This walkthrough follows one nanobody (VHH) as it was changed step by step against a putative quinol monooxygenase from Betaproteobacteria, whose sequence may be a single domain of the full protein. No laboratory measurement was made: every structure and every effect on binding described here is a model's prediction. Residues are numbered sequentially along each chain, so the nanobody numbers do not follow an antibody scheme.

Target sequence: MPVTRINKFEAKDGMAASLHEFLKSIVPLIEQSEGCHSCQILQNQDSRNEFVALEVWDSVSAHQASVKNIPPEKIGAVMPLLARPPGGSYYAA

Starting design: QVQLVESGGGLVQAGGSLRLSCAASGFTVGLNLMAWYRQAPGKEREWVAAIMPGTDKTKYADSVKGRFTISRDNAKNTVYLQMNSLKPEDTAVYYCYVQPISEYWGQGTQVTVSA

Structure prediction before any mutation:
Amino acid sequence: MPVTRINKFEAKDGMAASLHEFLKSIVPLIEQSEGCHSCQILQNQDSRNEFVALEVWDSVSAHQASVKNIPPEKIGAVMPLLARPPGGSYYAA
Amino acid sequence: QVQLVESGGGLVQAGGSLRLSCAASGFTVGLNLMAWYRQAPGKEREWVAAIMPGTDKTKYADSVKGRFTISRDNAKNTVYLQMNSLKPEDTAVYYCYVQPISEYWGQGTQVTVSA
Repeated sequence: MPVTRINKFEAKDGMAASLHEFLKSIVPLIEQSEGCHSCQILQNQDSRNEFVALEVWDSVSAHQASVKNIPPEKIGAVMPLLARPPGGSYYAA
Repeated sequence: QVQLVESGGGLVQAGGSLRLSCAASGFTVGLNLMAWYRQAPGKEREWVAAIMPGTDKTKYADSVKGRFTISRDNAKNTVYLQMNSLKPEDTAVYYCYVQPISEYWGQGTQVTVSA
């Protein structure tokens, strides 16, 4: 059974556009990862600093293994934009 | 069950050092992105340092570069933050963090740096 990962990101004030562009830039990296079915970046219409990555994976393990594919430079670039640590949960249909 | 337990905080004079520990259970620290965050009174939580899975590459916030070192002991499943040349502005609750499993676990550990 595929699993859905919903990962939340919140930008610092004034950083929403930068965070949005960053998140869109990593979508191809996520989609190319083994076991990824889809990845969609959504912005909260009522809270413009808040974004989610809505991802569908073969399994929890497939999503967890994908972290190794993220270049360290992207981690260094995104962390200063965030108001709080990113995080999320796994959901079953 | 995923759990992170921070320790090693305390009161220290400016210029001093502390080493924070983050003991992890329920997952392997070497296979995940591990990071430290801190929150000072009245301020937003800010990222401090990260260590990458597999490669041991590290990244730091500009405010702590050259003073703080993040490291990992895979045998103990533990991540450390060595904090040197501490300043009063480093006073905060420090939180350990893991991706992708969860944001962070535990209550954090208080670091207080007196002038």

The starting design was modelled against a largely apolar face of the target, formed by helical residues from His63 to Pro80, the loop around Pro85 and Pro86, and strand residues including Arg5 and Gly87. In the binder's CDR1, Leu33 packed on the target's Ile75. In CDR2, Met52 lay against the target's Pro72 and Ile75, Pro53 against Val67 and Lys68, Lys57 against Pro72, and Lys59 against Pro72 and Gly76. In CDR3, Tyr97 packed on the target's Pro85 and its side chain hydrogen-bonded to the backbone of Pro86, as did that of Gln99. Pro100 packed on the target's His63, Gln64 and Val67, while its own backbone hydrogen-bonded to Arg5. Glu103 rested on the target's Gly87. Two framework residues completed the interface: Tyr37 on the target's Pro85, and Trp47 on Met79 and Pro80.

The first mutant carried two mutations, L31D in CDR1 and S102G in CDR3. With both on this binder, the target was predicted to be bound more tightly, and the pair was carried forward as the working design. Neither position had a steady target contact before or after. The one new contact was elsewhere, a salt bridge from the binder's Glu44 to the target's Arg84. An acid at position 31 may suit a surface that carries Lys68, but the two mutations were not separated, so neither can take the credit.

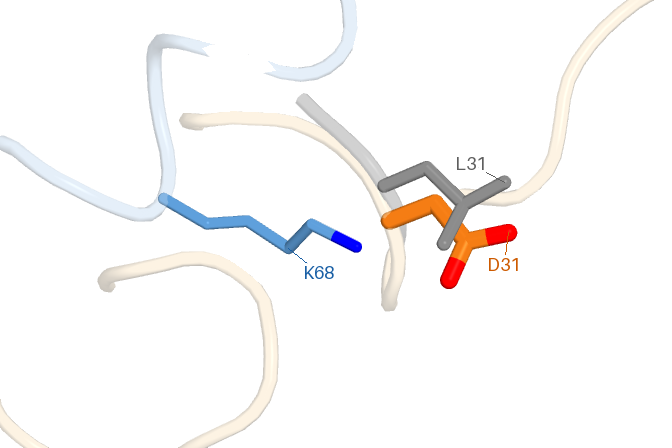
L31D on the binder, shown with the target's Lys68; the old side chain is gray, the new one orange and the target blue. The close-ups each come from a single predicted structure, whose polar contacts are dashed; the text goes by what most predictions agree on, which may be fewer bonds.

The next mutant carried P53V, in CDR2. By prediction, P53V was likely a setback, and a large one, so the working design stayed as it was. Pro53 had packed on the target's Val67 and Lys68; with valine, the model gave no pose reliable enough to read contacts from. Both side chains are apolar, so polarity does not explain the result. One inference is that the loop relied on proline's rigid ring.

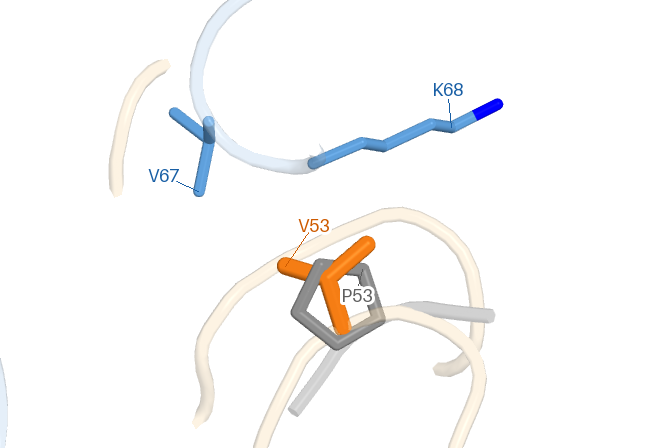
P53V on the binder, shown with the target's Val67 and Lys68.

Another mutant combined P53H in CDR2 with Y97F in CDR3. Relative to the working design, the pair was predicted to make the interaction with the target much weaker, and it was not kept. Pro53 had covered the target's Val67 and Lys68, and Tyr97 had hydrogen-bonded to the backbone of Pro86. Neither replacement could be placed with confidence. Phenylalanine has no hydroxyl to make that hydrogen bond, which may have contributed, but the pair does not show how the loss divided between the two positions.

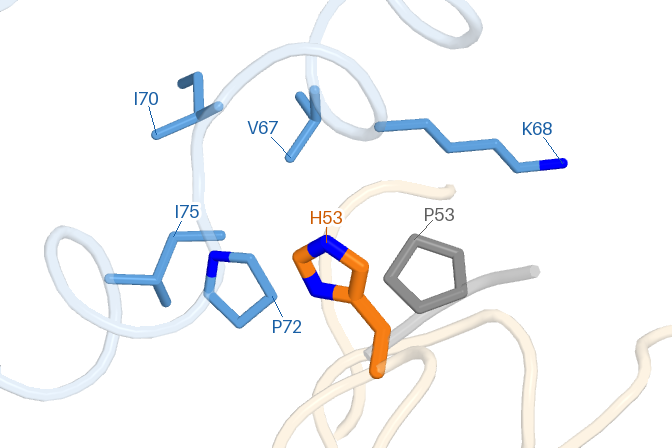
P53H on the binder, shown with the target's Val67, Lys68, Ile70, Pro72 and Ile75.

Then came P100A, in CDR3. Scored against the target, it gave a predicted loss in affinity, and the working design was retained. Pro100 had packed on the target's His63, Gln64 and Val67, with its backbone hydrogen-bonded to Arg5. The alanine version had no dependable pose, so the fate of those contacts is unknown. Alanine lacks proline's ring, and losing that rigid, apolar piece is a plausible cause.

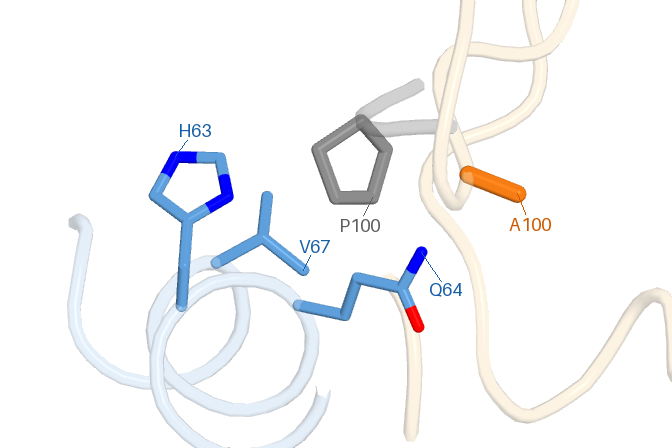
P100A on the binder, laid onto the earlier design's pose, with the target's His63, Gln64 and Val67.

The following mutant paired M52W in CDR2 with E103N in CDR3. With both in place, this binder was predicted to hold the target more loosely, so neither was adopted. Trp52 kept Met52's packing on the target's Pro72 and Ile75 and added Ile70 and Pro71. Asn103 exchanged Glu103's packing on Gly87 for a hydrogen bond to the backbone of Gly88. Meanwhile the binder's Pro53 lost its packing on Val67, and Lys59 lost Gly76. The bulky tryptophan may have disturbed its CDR2 neighbors, though the mutant cannot separate its effect from that of E103N.

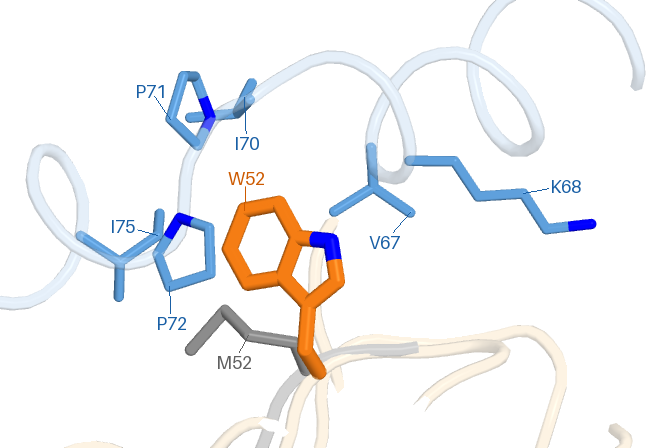
M52W on the binder, shown with the target's Val67, Lys68, Ile70, Pro71, Pro72 and Ile75.

Position 100 was changed again, this time by P100L. The mutation was likely a setback, predicted to be large, and the working design did not change. Pro100's packing on the target's His63, Gln64 and Val67 and its backbone hydrogen bond to Arg5 could not be traced in the mutant, whose pose was too uncertain. Leucine is apolar and larger than alanine, so restoring bulk was not enough. What alanine and leucine both lack is proline's ring, which fits the idea that its rigidity matters here.

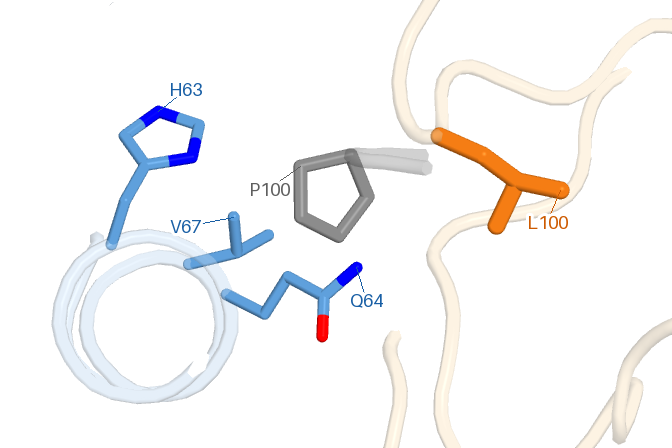
P100L on the binder, shown with the target's His63, Gln64 and Val67.

P100L next appeared together with M52Y, in CDR2. Relative to the working design, the pair was predicted to make the interaction much weaker, and it was set aside. Met52 had packed on the target's Pro72 and Ile75, and Pro100 on His63, Gln64 and Val67; neither new side chain had a trustworthy position. Because P100L alone had already brought a large predicted loss, this mutant says little about tyrosine at 52.

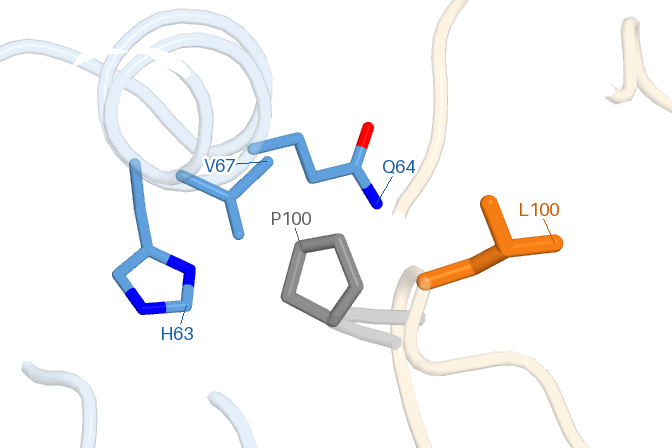
P100L from the paired mutant, laid onto the earlier design's pose, with the target's His63, Gln64 and Val67.

The next mutation was I101V, in CDR3. Scored against the target, it gave no predicted change in affinity, and the working design was left alone. Ile101 had packed on the target's Gln64, and Val101 made only slight contact with it. Valine is a slightly smaller side chain of the same apolar kind, so a small effect is unsurprising.

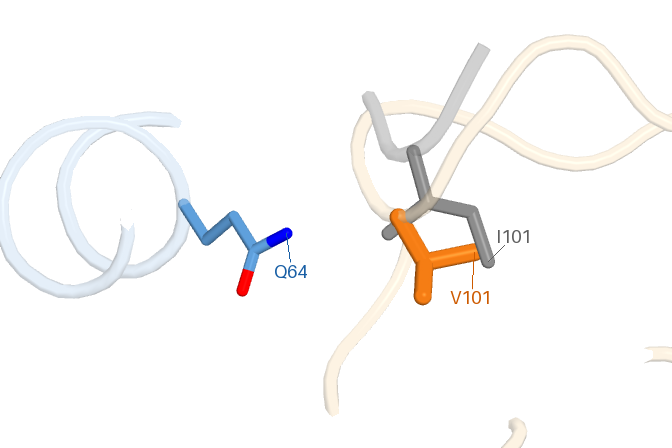
I101V on the binder, shown with the target's Gln64.

In CDR1, L33Y was tried. With this mutation, the binder was predicted to hold the target far more loosely, and Leu33 was kept. Leu33 had packed on the target's Ile75, an apolar pairing. Tyr33 came without a reliable pose, so its contacts cannot be judged. Tyrosine is larger and carries a polar hydroxyl, either of which may have suited this spot poorly.

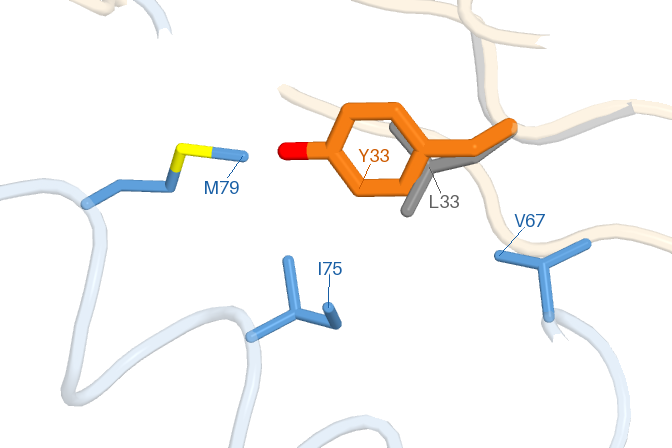
L33Y on the binder, laid onto the earlier design's pose, with the target's Val67, Ile75 and Met79.

A50S, in CDR2, followed. It was likely a setback, again a large one by prediction, and the working design kept Ala50. That alanine had only grazed the target's Ile75, and the serine mutant yielded no pose that could be trusted. Serine places a polar hydroxyl near an apolar residue, a possible reason, but so slight a contact does not account for so large an effect.

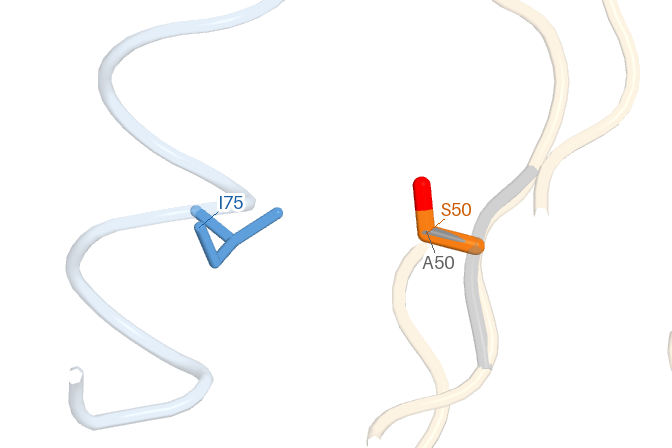
A50S on the binder, laid onto the earlier design's pose, with the target's Ile75.

Back in CDR1, the next mutant carried N32F. Relative to the working design, it was predicted to make the interaction with the target stronger, and it was carried forward, joining L31D and S102G. Asn32 had no steady target contact, whereas Phe32 packed on the target's Gln64. The large aromatic ring probably covered surface that asparagine had left open.

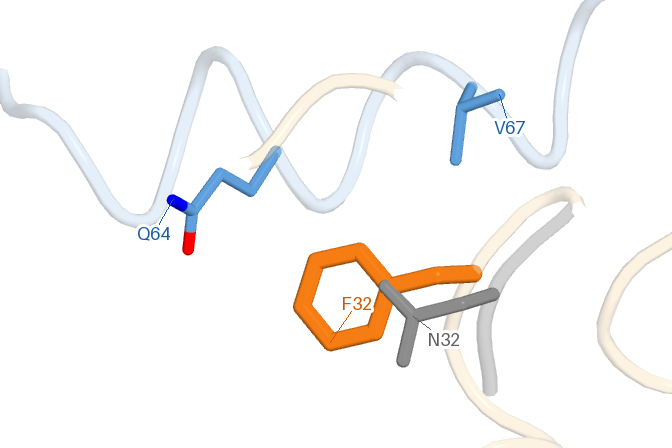
N32F on the binder, shown with the target's Gln64 and Val67.

I101Q, in CDR3, was then tested on the updated working design. Scored against the target, it gave a predicted loss in affinity and was not adopted. Ile101 had touched the target's Arg5, Gln64 and Tyr90 only lightly. Gln101 packed on Tyr90, and the neighboring Gln99 gained packing on Gly87. In exchange, the binder's Pro100 lost its backbone hydrogen bond to Arg5 and its packing on His63 and Gln64. The polar side chain may have shifted the loop, costing more than it gained.

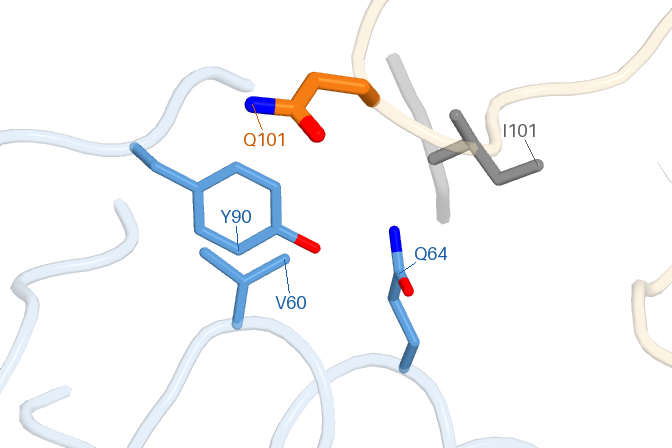
I101Q on the binder, shown with the target's Val60, Gln64 and Tyr90.

Another CDR3 mutant combined Y97S with I101L. With both, the binder was predicted to hold the target far more loosely, so the working design stood. Tyr97 had hydrogen-bonded to the backbone of the target's Pro86, and Ile101 had made light contacts with Arg5, Gln64 and Tyr90. Neither new residue was placed confidently. Serine is much smaller than tyrosine and has no aromatic ring, which may have mattered, but the two mutations were never tested apart.

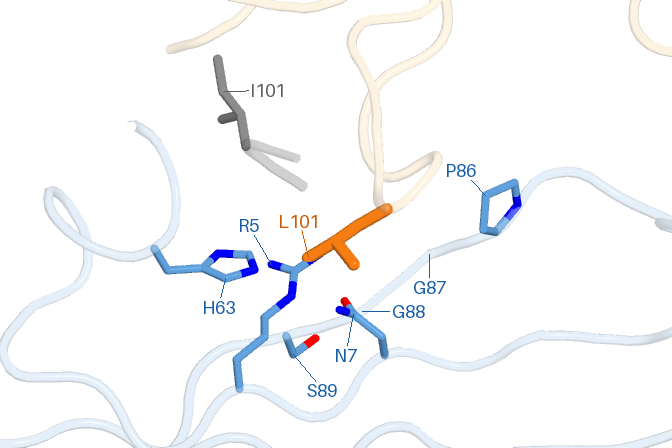
I101L on the binder, laid onto the earlier design's pose, with the target's Arg5, Asn7, His63, Pro86, Gly87, Gly88 and Ser89.

Next was Q99Y, also in CDR3. It was likely an improvement, and a large one by prediction, so Tyr99 entered the working design. Gln99 had made a side-chain hydrogen bond to the backbone of the target's Pro86. Tyr99 gave that up, but hydrogen-bonded to Asn7 and packed on Asn7, Val67, Pro86 and Gly87. A broad aromatic side chain that also carries a hydroxyl seems well suited to this mixed surface.

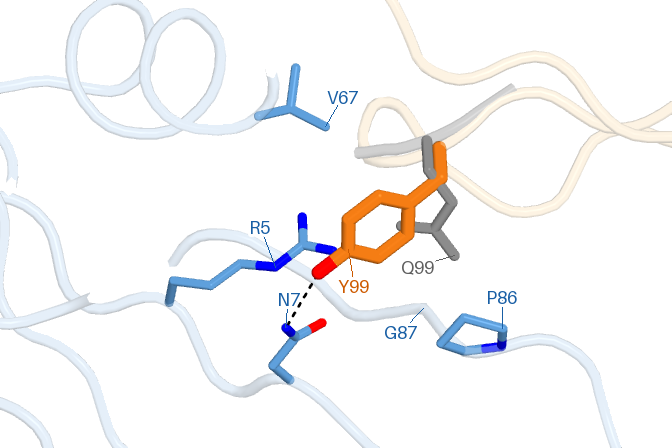
Q99Y on the binder, shown with the target's Arg5, Asn7, Val67, Pro86 and Gly87.

With Tyr99 in place, a CDR2 mutant combined M52V and P53Y. Relative to the working design, the pair was predicted to make the interaction much weaker, and it was dropped. Val52 kept Met52's packing on the target's Pro72 but lost Ile75, while Tyr53 kept Pro53's packing on Lys68 but lost Val67. The binder's Tyr97 gained packing on Pro86. Valine's shorter side chain may explain the lost reach to Ile75, but the pair leaves each mutation's share open.

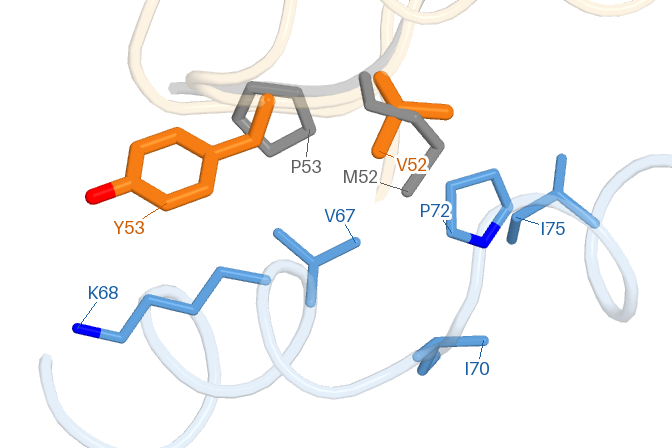
M52V and P53Y on the binder, shown with the target's Val67, Lys68, Ile70, Pro72 and Ile75.

P53Y returned alongside G102S, in CDR3. Scored against the target, the pair gave a large predicted loss in affinity, and the working design was unchanged. This was despite many new contacts. Tyr53 hydrogen-bonded to the backbone of the target's Val67 and Ile70 and packed on Val67, Lys68, Pro72 and Ile75. Ser102 hydrogen-bonded to Arg5 and to the backbone of Pro86, where Gly102 had only brushed Gly88. Elsewhere, the binder's Tyr37 gained Met79, Ile101 gained Gln64, and Glu103 formed a salt bridge with Arg5. Against this, Met52 lost Ile75, and Lys57 and Lys59 both lost Pro72. The larger tyrosine may have displaced these neighbors, but the contacts alone do not explain so large a loss.

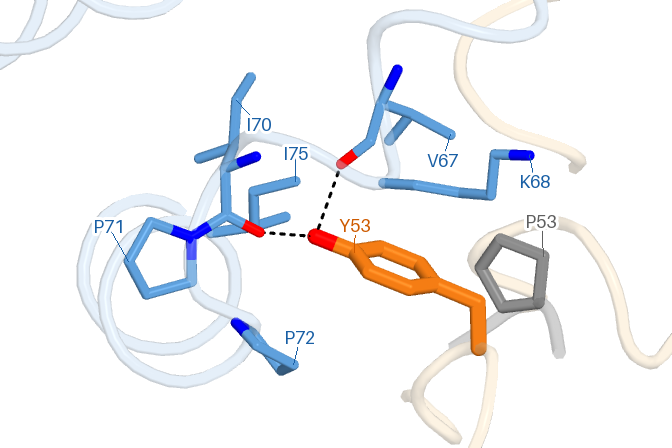
P53Y from the mutant with G102S, shown with the target's Val67, Lys68, Ile70, Pro71, Pro72 and Ile75.

P53Y was also tried by itself. With this single mutation, the binder was predicted to hold the target far more loosely, and Pro53 stayed. Tyr53 again hydrogen-bonded to the backbone of the target's Val67 and Ile70 and packed on Val67, Pro72 and Ile75, but the whole pose shifted. The binder's Asp31 gained packing on Lys68, Phe32 on Val67, and Met52 on Gly76. Met52 again lost Ile75, and Lys57 and Lys59 again lost Pro72. Tyrosine's bulk probably forced the shift, and this result shows that P53Y is harmful, by prediction, without a partner.

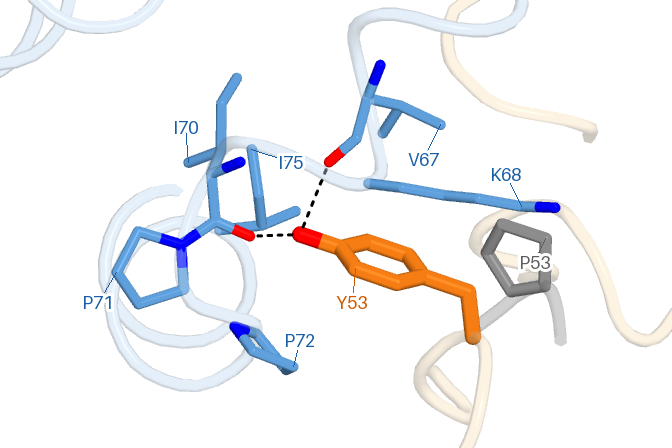
P53Y on the binder, shown with the target's Val67, Lys68, Ile70, Pro71, Pro72 and Ile75.

The overall best was therefore the working design carrying L31D, N32F, Q99Y and S102G, predicted to bind far better than the starting design.

Final design: QVQLVESGGGLVQAGGSLRLSCAASGFTVGDFLMAWYRQAPGKEREWVAAIMPGTDKTKYADSVKGRFTISRDNAKNTVYLQMNSLKPEDTAVYYCYVYPIGEYWGQGTQVTVSA

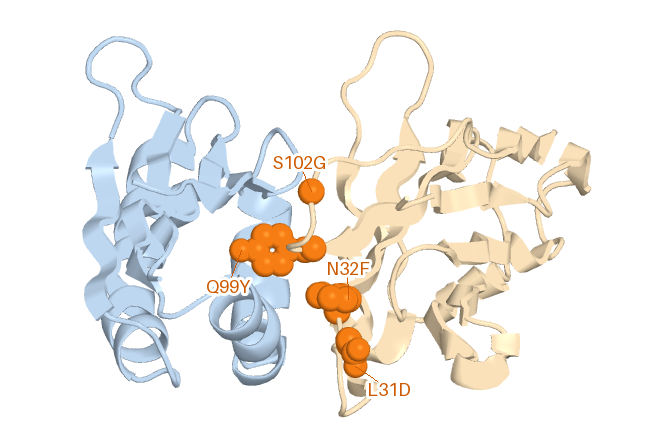
The whole final complex, with the target pale blue, the binder pale orange, and the side chains that differ from the start as orange spheres.

In this model, the binder's Asp31 formed a salt bridge with the target's Lys68, and Phe32 packed on Gln64. Tyr99 kept its hydrogen bond to Asn7 and its packing on Asn7, Val67, Pro86 and Gly87, while the framework's Trp105 lay against Pro85.

Overall, the predictions favor an apolar, closely fitted binder surface with a few well-placed polar groups. At position 99, they favor a large aromatic side chain with a hydroxyl, reaching the target's Asn7, Val67, Pro86 and Gly87; at 32, an aromatic ring against Gln64. An acid at 31 is reasonable near Lys68, although its benefit was never separated from that of glycine at 102.

Proline is favored at 53 and 100. Valine and tyrosine each failed alone at 53, as did alanine and leucine at 100, so neither extra bulk nor extra contacts made up for losing it. Leucine at 33, facing Ile75, and the small, apolar alanine at 50 are also best kept, on the evidence of one substitution each. At 101, isoleucine and valine looked interchangeable, while glutamine was worse; leucine was tried only alongside Y97S.

Methionine at 52 and tyrosine at 97 look worth keeping, but more tentatively, since their replacements were tested only in combination. The main things to avoid are bulk that pushes CDR2 off Pro72 and Ile75, and changes in CDR3 that cost Pro100 its place against His63, Gln64 and Arg5. A new contact is worth having, by these predictions, only if the surrounding ones survive it.